Redesigning a nanobody against restriction endonuclease subunit S

The target is restriction endonuclease subunit S from Bacteroidales, possibly a single domain of it: MPINQNLEAMAKQLYDYWFVQFDFPNEEGKPYKSSGGEMVWNEKLKRKIPNEWDNCKLKDFINLFDSKRIPLSSKDREERKGNYPYYGATGIMDYVNEYIFDGDYILLAEDGSTSDSKGFPIVQYIWGKNWVNNHAHIILPKNEQYLMFTYQMLRSIPAKQIETGSIQKKISQENLCEYNMVLPNSILIEKYESIISPLWEKRKLCIEEINALIKQRDELLPLLMNGQASVNSDLSTLFNPLCC

The starting design is a 125-residue nanobody: DVQLVESGGGLVNPGGSLRLSCAASGRIFITLPMGWFRQAPGKEREFVVAISWSGRTKDAVSLEGRFTISRDNAKNTVYLQINSLRPEDTAVYYCASLRSYPYGSGDLRDLVEYWGQGTLVTVSS

Predicted complex (target, then binder):
């Protein structure tokens, strides 16, 4: 597996272990629930959660930036081709010469494909300079230090709990904002972030290096097709990045 | 980062009532438990009451339910209603943000992330 996929899987596995299975370390370093940690009924969530945990609405925990979204038609994009990603609900759709966002953001598919094969929302983590269309919600936690927790928490929401419609399913801003989430204590969220955020920053660098090497390969291939040089051993370095 | 600003302190007669307010700003708007502590002259700061984001409350048993905490999450404001004031309630009252809701018996000051500046309540003798 590439290093960037391993880091993403680790972040998800730790999230599930601590916040879905409730086996975060207790004061003795043992798994909370599995070691008999107290679980109490929560009426808003209709489930048992750790005694010191709480609940809130998603709107209390995040900000939406949907008012800044601008859709571009295929014709509009042909007139402004460039190098900045143009994001849709499920990924990069095109590249344009302008951007709306500059920073780290979470995208959640609003329509089109509203869930993955496991029934969870389609969530993207983006960074740098990007354009985002009107088919994805644009999200940050209100505390921007909680970015990795929020990314995984959104991926853990069963899509059917926030979807509307039967044929053309949609995750509306209202349904998203009114979702009742489990609210762990801030100490645990901060501990999760301290472990995952540095690994995630390394993942971002690996992806950037891969993209740069792919660009170099694509620029080099026409030279090899037109030139007389055949240096197969020299090409291996260009296509095997050290980071990933 | 986080600022907590208390108001509503002053001089009151025994048996009176007083309502303290705590306006929170900065990152504290993020769904944290909040509480009130107090410090009488020559004593250590002691726990009074706490409230979770969703509205669960815990109070110090010795205060006999005379202290009621509430919060308005839309205004990021926490309130302390003090009834049947006694001279021993004279203290500086501090608003605090908590890293976790207090449910155990340990020193609850250890849960405090940020303190307010305090507001003085004086009950005449």
């Amino acid at each position: 597996m590439p290093i960037n996929q391993n880091l993403e899987a680790m972040a998800k596995q730790l999230y599930d272990y601590w916040f879905v299975q409730f086996d975060f370390p207790n004061e003795e370093g043992k798994p909370y629930k599995s070691s008999g940690g107290e679980m109490v009924w929560n009426e808003k969530l209709k489930r048992k959660i750790p005694n010191e945990w709480d609940n809130c609405k998603l709107k209390d925990f995040i900000n939406l930036f949907d008012s800044k979204r601008i859709p571009l038609s295929s014709k509009d994009r042909e007139e402004r081709k460039g190098n900045y990603p143009y994001y849709g609900a499920t990924g990069i759709m095109d590249y344009v010469n302008e951007y709306i966002f500059d920073g780290d953001y979470i995208l959640l598919a609003e329509d089109g494909s509203t869930s993955d094969s496991k029934g969870f929302p389609i969530v993207q983590y983006i960074w740098g300079k990007n354009w985002v269309n009107n088919h994805a919600h644009i999200i940050l936690p209100k505390n921007e230090q909680y970015l990795m927790f929020t990314y995984q928490m959104l991926r853990s929401i069963p899509a059917k709990q926030i979807e509307t419609g039967s044929i053309q399913k949609k995750i509306s801003q209202e349904n998203l904002c009114e979702y009742n989430m489990v609210l762990p204590n801030s100490i645990l969220i901060e501990k999760y972030e301290s472990i995952i955020s540095p690994l995630w920053e390394k993942r971002k660098l690996c992806i950037e290096e891969i993209n740069a090497l792919i660009k170099q390969r694509d620029e080099l291939l026409p030279l090899l097709m037109n030139g007389q040089a055949s240096v197969n051993s020299d090409l291996s370095t260009l296509f095997n990045p050290l980071c990933c | 980062d986080v600022q907590l600003v208390e108001s509503g302190g002053g001089l009151v007669n025994p048996g009176g009532s007083l309502r303290l307010s705590c306006a929170a700003s900065g990152r504290i708007f993020i769904t944290l438990p909040m509480g009130w502590f107090r410090q009488a002259p020559g004593k250590e700061r002691e726990f009074v009451v706490a409230i979770s984001w969703s509205g669960r409350t815990k109070d110090a048993v010795s205060l006999e339910g005379r202290f009621t905490i509430s919060r308005d999450n839309a205004k990021n404001t926490v309130y302390l209603q003090i009834n049947s004031l006694r001279p021993e309630d004279t203290a500086v009252y501090y608003c605090a943000s908590l890293r976790s809701y207090p449910y155990g018996s340990g020193d609850l000051r250890d849960l405090v992330e940020y303190w307010g500046q305090g507001t003085l309540v004086t009950v005449s003798s």

All structures and binding outcomes here are computed predictions, and nothing has been measured. Residues are numbered sequentially along each chain, not by an antibody scheme.

All three binding loops meet the target. In CDR1, I30 rests on target K142, and T31 on target D60 and L183. In CDR2, S52, W53 and S54 hydrogen-bond to target D54, and R56 to target N51. In CDR3, R99 lies along target S186, I187 and E190, S100 and Y103 meet target E52, and E113 sits near the like-charged target E190.

The first design combines I30K, S52G and Y101T. I30 touches target K142, S52 bonds to target D54, and Y101 grazes target E52. What these changes do to predicted binding is weaken it sharply. No reliable pose emerges. A lysine beside K142 and a lost serine hydroxyl are both plausible costs, but their effects cannot be separated.

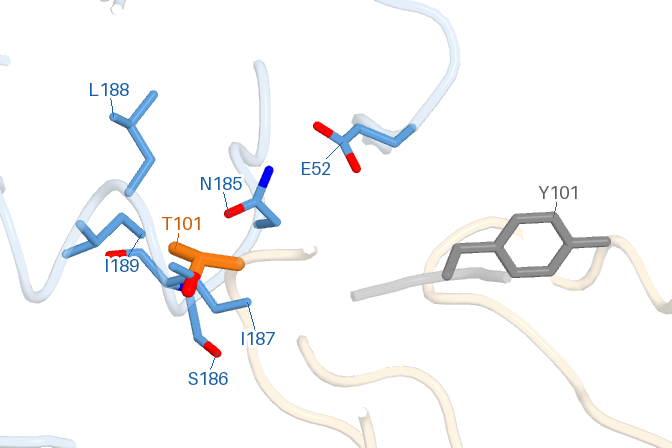
Y101T overlaid on the earlier pose, with the old side chain gray, the new one orange, and target residues including E52 and N185 blue. These views use one predicted model apiece and draw its polar contacts as dashes; the text goes by what most predictions agree on, which may be fewer bonds.

S54K replaces a serine that hydrogen-bonds to target D54 through both backbone and side chain. Relative to the starting design, it makes the nanobody a far poorer predicted binder, with no dependable placement. Lysine complements aspartate in charge, but is probably too long to reproduce the serine's close bond.

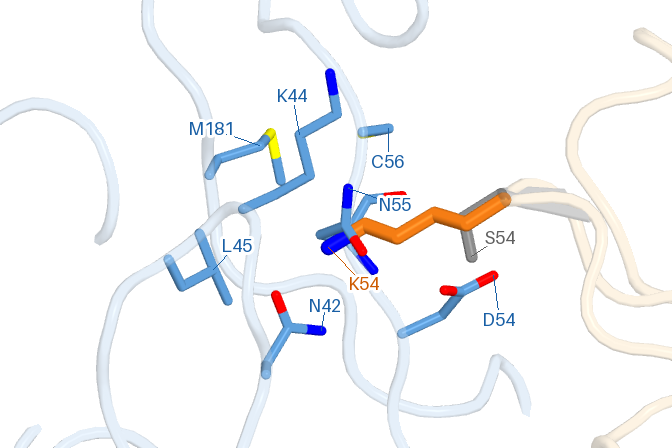
S54K overlaid on the earlier pose, near target K44, D54 and N55.

S54I puts a branched hydrocarbon at the same contact with target D54. With it in place, the modelled binder appears to fall far short of the starting design. Its pose is uncertain. Isoleucine has no hydroxyl to offer the aspartate and may crowd it.

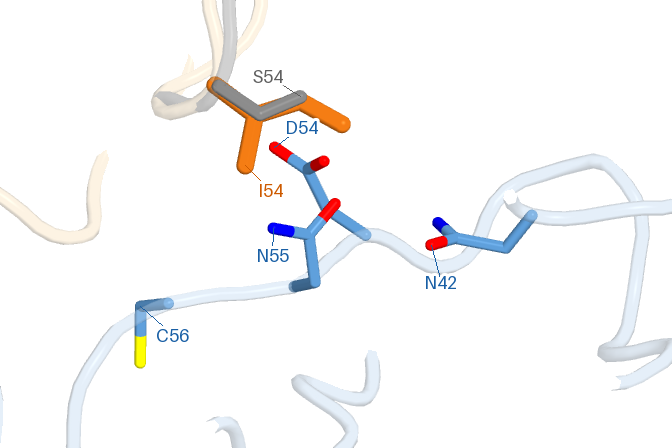
S54I overlaid on the earlier pose, near target D54, N55 and C56.

R56H shortens the side chain that bonds to the backbone of target N51. In this binder, the change reduces predicted binding. H56 only brushes target D54, and binder S100 loses its bond to target E52. Histidine likely lacks the reach to get to N51.

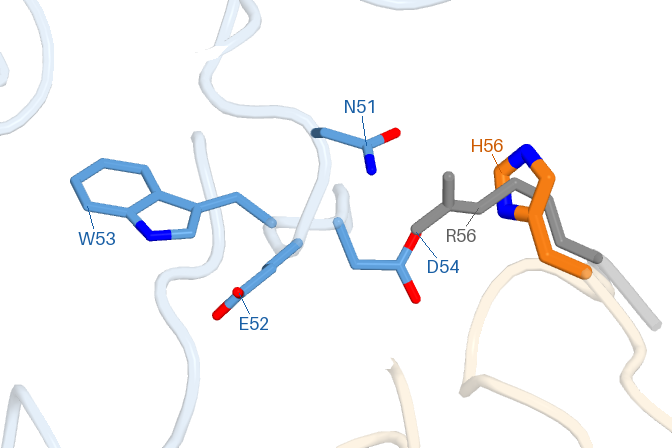
R56H with target N51, E52, W53 and D54.

T31R replaces a small residue nestled against target D60 and L183. Its computed effect is to weaken binding greatly. The binder cannot be placed reliably, which suggests that arginine's bulk outweighs any attraction to D60.

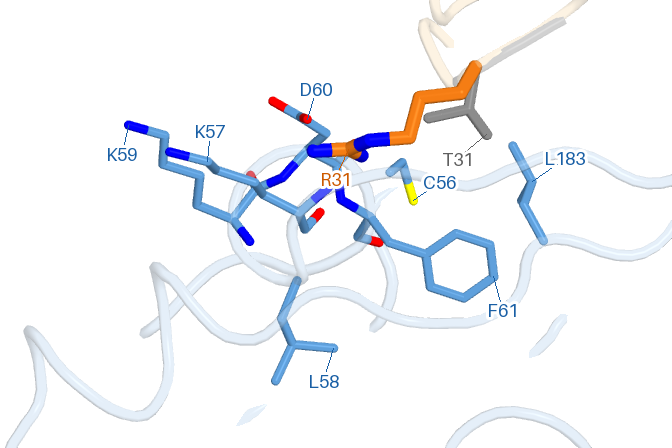
T31R overlaid on the earlier pose, near target D60, F61 and L183.

W53Q removes a binder tryptophan that lies against target C56 and D60 and hydrogen-bonds to target D54 and D60. Compared with the starting design, it gives a much poorer predicted binder. No trustworthy pose remains. Glutamine can form hydrogen bonds, but presumably cannot replace the broad indole surface.

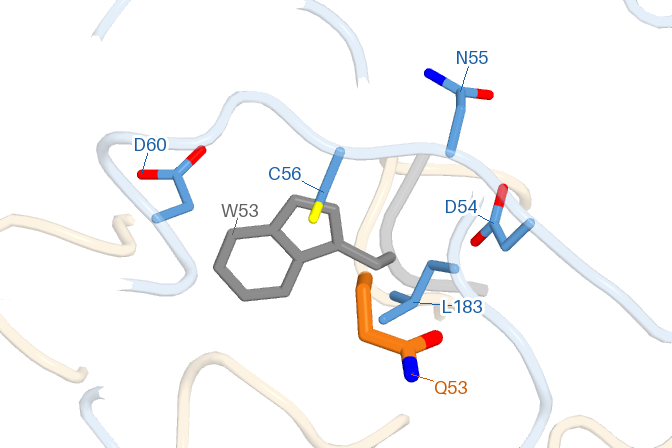
W53Q with target D54, C56 and D60.

Y103P changes a CDR3 tyrosine resting on target N51 and E52. With proline in place, the binder is predicted to outbind the starting design. P103 only skims target E52 and binder S100 loses its bond there, while binder Y101 settles against that glutamate. Proline may restrain the loop in a useful shape. Y103P is carried forward.

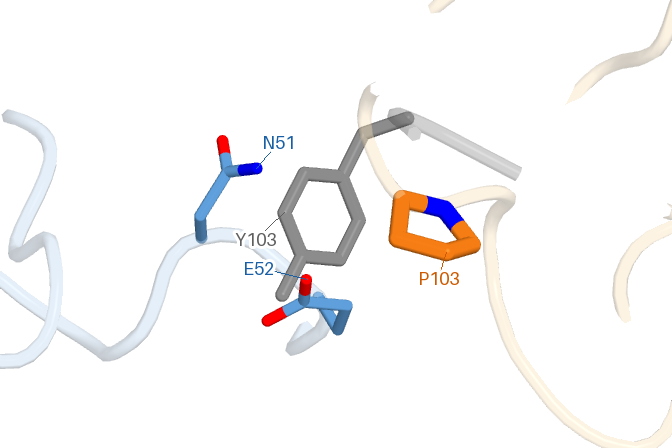
Y103P with target N51 and E52.

Y101F takes the hydroxyl off the tyrosine now lying on target E52. In this binder, it lowers predicted binding. F101 scarcely reaches E52, and binder R56 loses a bond to target N51. The hydroxyl may help seat the ring on this polar patch.

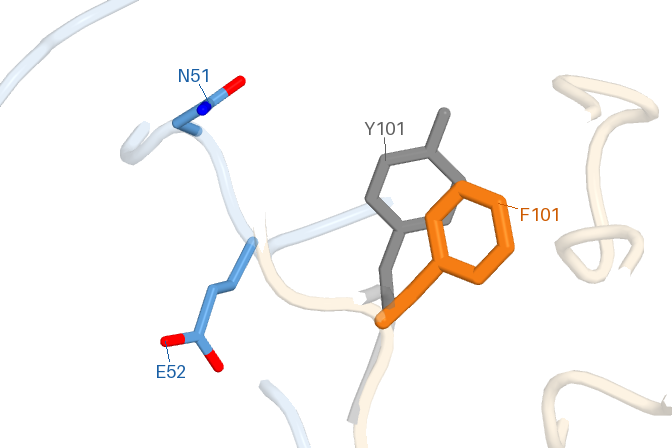
Y101F with target N51 and E52.

S54Y swaps the serine bonded to target D54 for a larger hydroxyl-bearing residue. What this does to modelled binding is weaken it severely. No convincing pose is found. Together with lysine and isoleucine, tyrosine suggests that the position needs a small side chain, and that a hydroxyl alone is not enough.

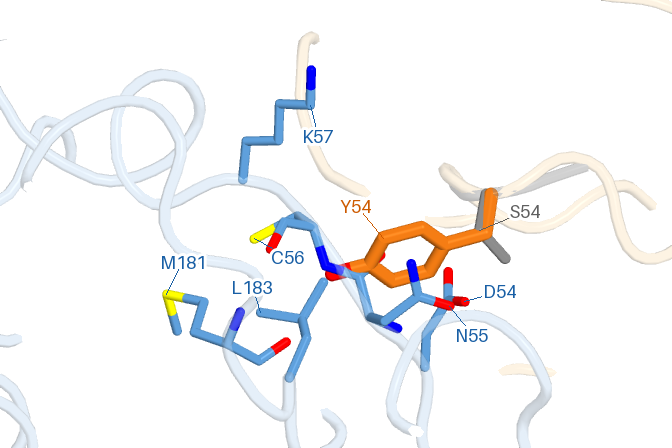
S54Y overlaid on the earlier pose, near target D54, N55 and M181.

S100I replaces a serine that touches target N185. Relative to the best design so far, it makes an about equivalent predicted binder. I100 contacts target I187 as well as N185, but binder Y101 loses its packing on target E52. Gain and loss may cancel, and the change is not kept.

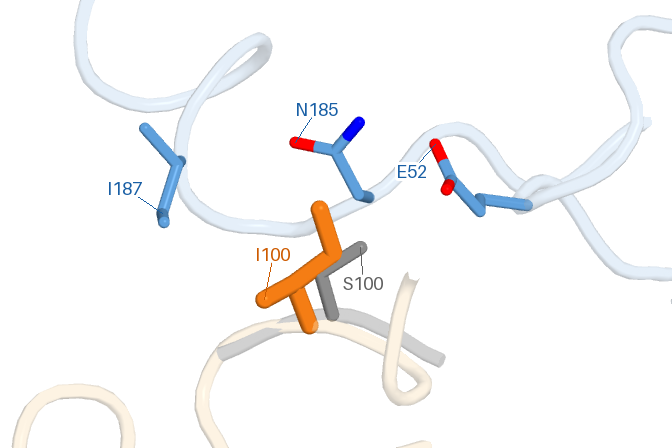
S100I with target E52, N185 and I187.

L32V trims a CDR1 leucine that just reaches target S186. With valine in place, the modelled binder appears to outbind the best design so far. V32 makes no lasting target contact, so the contacts do not explain the gain. L32V is kept alongside Y103P.

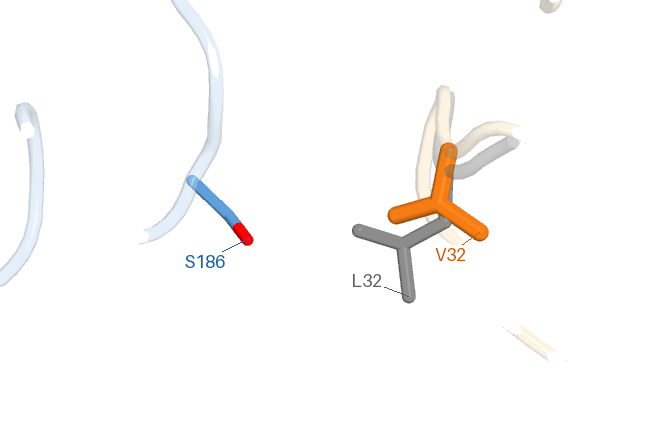
L32V with target S186.

The next design combines R99S, P102S and L111Q. R99 has backbone hydrogen bonds to target S186, leans on target I187 and forms a salt bridge with target E190. P102 grazes target N51, and L111 has no persistent contact. In this binder, the changes greatly reduce predicted binding. S99 keeps only the I187 contact, S102 meets target E52, Q111 stays unengaged, and binder R56 loses a bond to target N51. Losing R99's polar interactions is a likely cause, though no design isolates it.

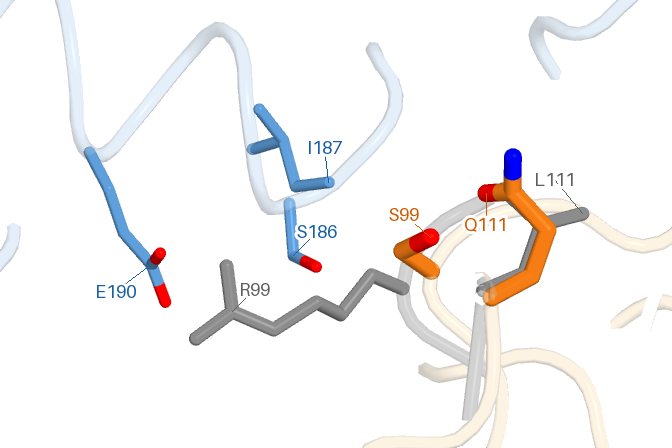
R99S and L111Q with target S186, I187 and E190.

Y101F returns, now alongside V32, with the tyrosine still against target E52. Its expected effect is again to weaken binding. F101 makes only glancing contact, binder S54 loses a bond to target N55, and binder R56 leaves target N51 for the backbone of target W53. The hydroxyl may indirectly support these CDR2 bonds.

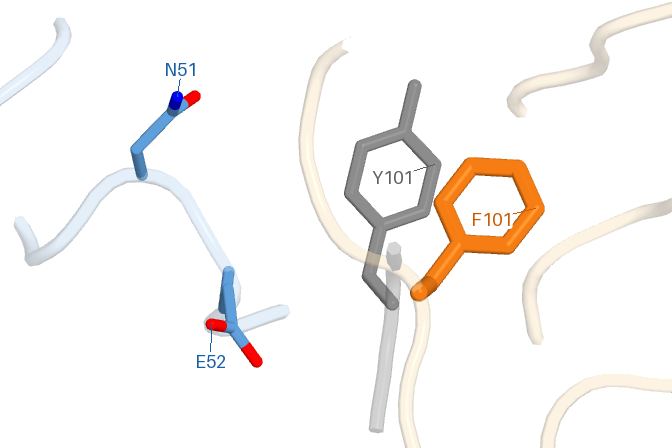
Y101F in the V32 design, with target N51 and E52.

R27G removes a CDR1 side chain that has no stable target contact. Against the best design so far, it yields a roughly equal predicted binder. G27 also stays clear of the target, while binder I28 gains contact with target N143. The arginine seems dispensable, but the change is not adopted.

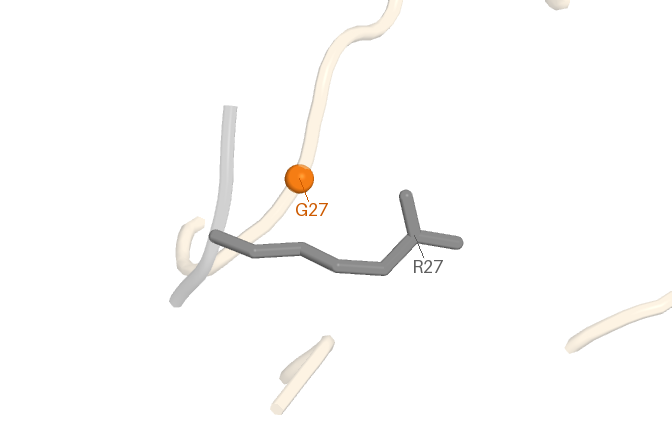
R27G with the old binder overlaid on the new pose and no target residue close enough to draw.

R27P, I30L and T31P then alter CDR1 together. At this stage R27 is unengaged, I30 touches target N143, and T31 sits on target C56 and D60. With these changes in place, the binder is predicted to outbind the best design so far. P27 makes no steady contact, L30 spreads over target K142, N143 and Y146, and P31 adds target F61 and L183 to the threonine's contacts. Broader nonpolar packing probably helps, perhaps with a stiffer loop. All three changes are carried forward.

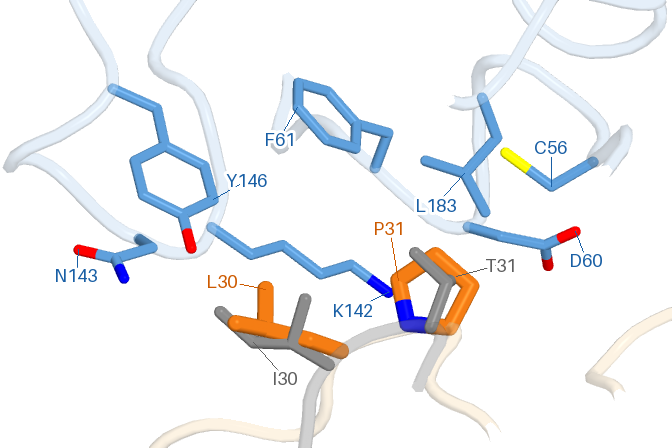
T31P and I30L with target residues including F61, K142, Y146 and L183.

P31T restores threonine where proline meets target C56, D60, F61 and L183. In this binder, the reversal reduces predicted binding. T31 retains only C56 and D60, and binder L30 loses target K142. This isolates a contribution from P31, whose compact ring likely suits the hydrophobic F61 and L183. Proline stays.

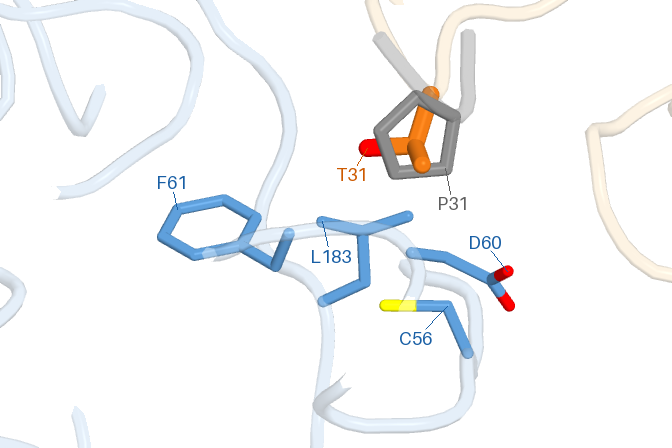
P31T with target C56, D60, F61 and L183.

The best design overall carries R27P, I30L, T31P, L32V and Y103P. It is predicted to bind far better than the start, with a confidently modelled interface.

Final sequence: DVQLVESGGGLVNPGGSLRLSCAASGPIFLPVPMGWFRQAPGKEREFVVAISWSGRTKDAVSLEGRFTISRDNAKNTVYLQINSLRPEDTAVYYCASLRSYPPGSGDLRDLVEYWGQGTLVTVSS

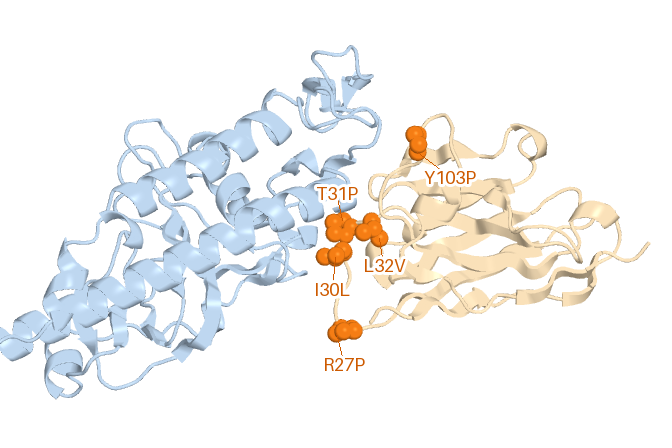
The final complex, with the target pale blue, the binder pale orange, and side chains that differ from the start as orange spheres.

For this target, the predictions favor a CDR2 with a broad aromatic W53 on target C56 and D60, a small polar S54 at target D54 and N55, and a long hydrogen-bond donor, R56, reaching target N51. In CDR1 they favor a compact nonpolar P31 against target F61 and L183, and valine over leucine at 32. L30 fits beside target Y146, though it is untested alone. In CDR3 they favor Y101 with its hydroxyl and P103, both at target E52, and probably R99 along target S186 and I187. Binder positions 27 and 100 appear more tolerant. The predictions argue against larger residues at binder position 54, arginine at 31, glutamine at 53, histidine at 56 and phenylalanine at 101. Even beside the target's aspartates, a close fit seems to matter more than an opposite charge.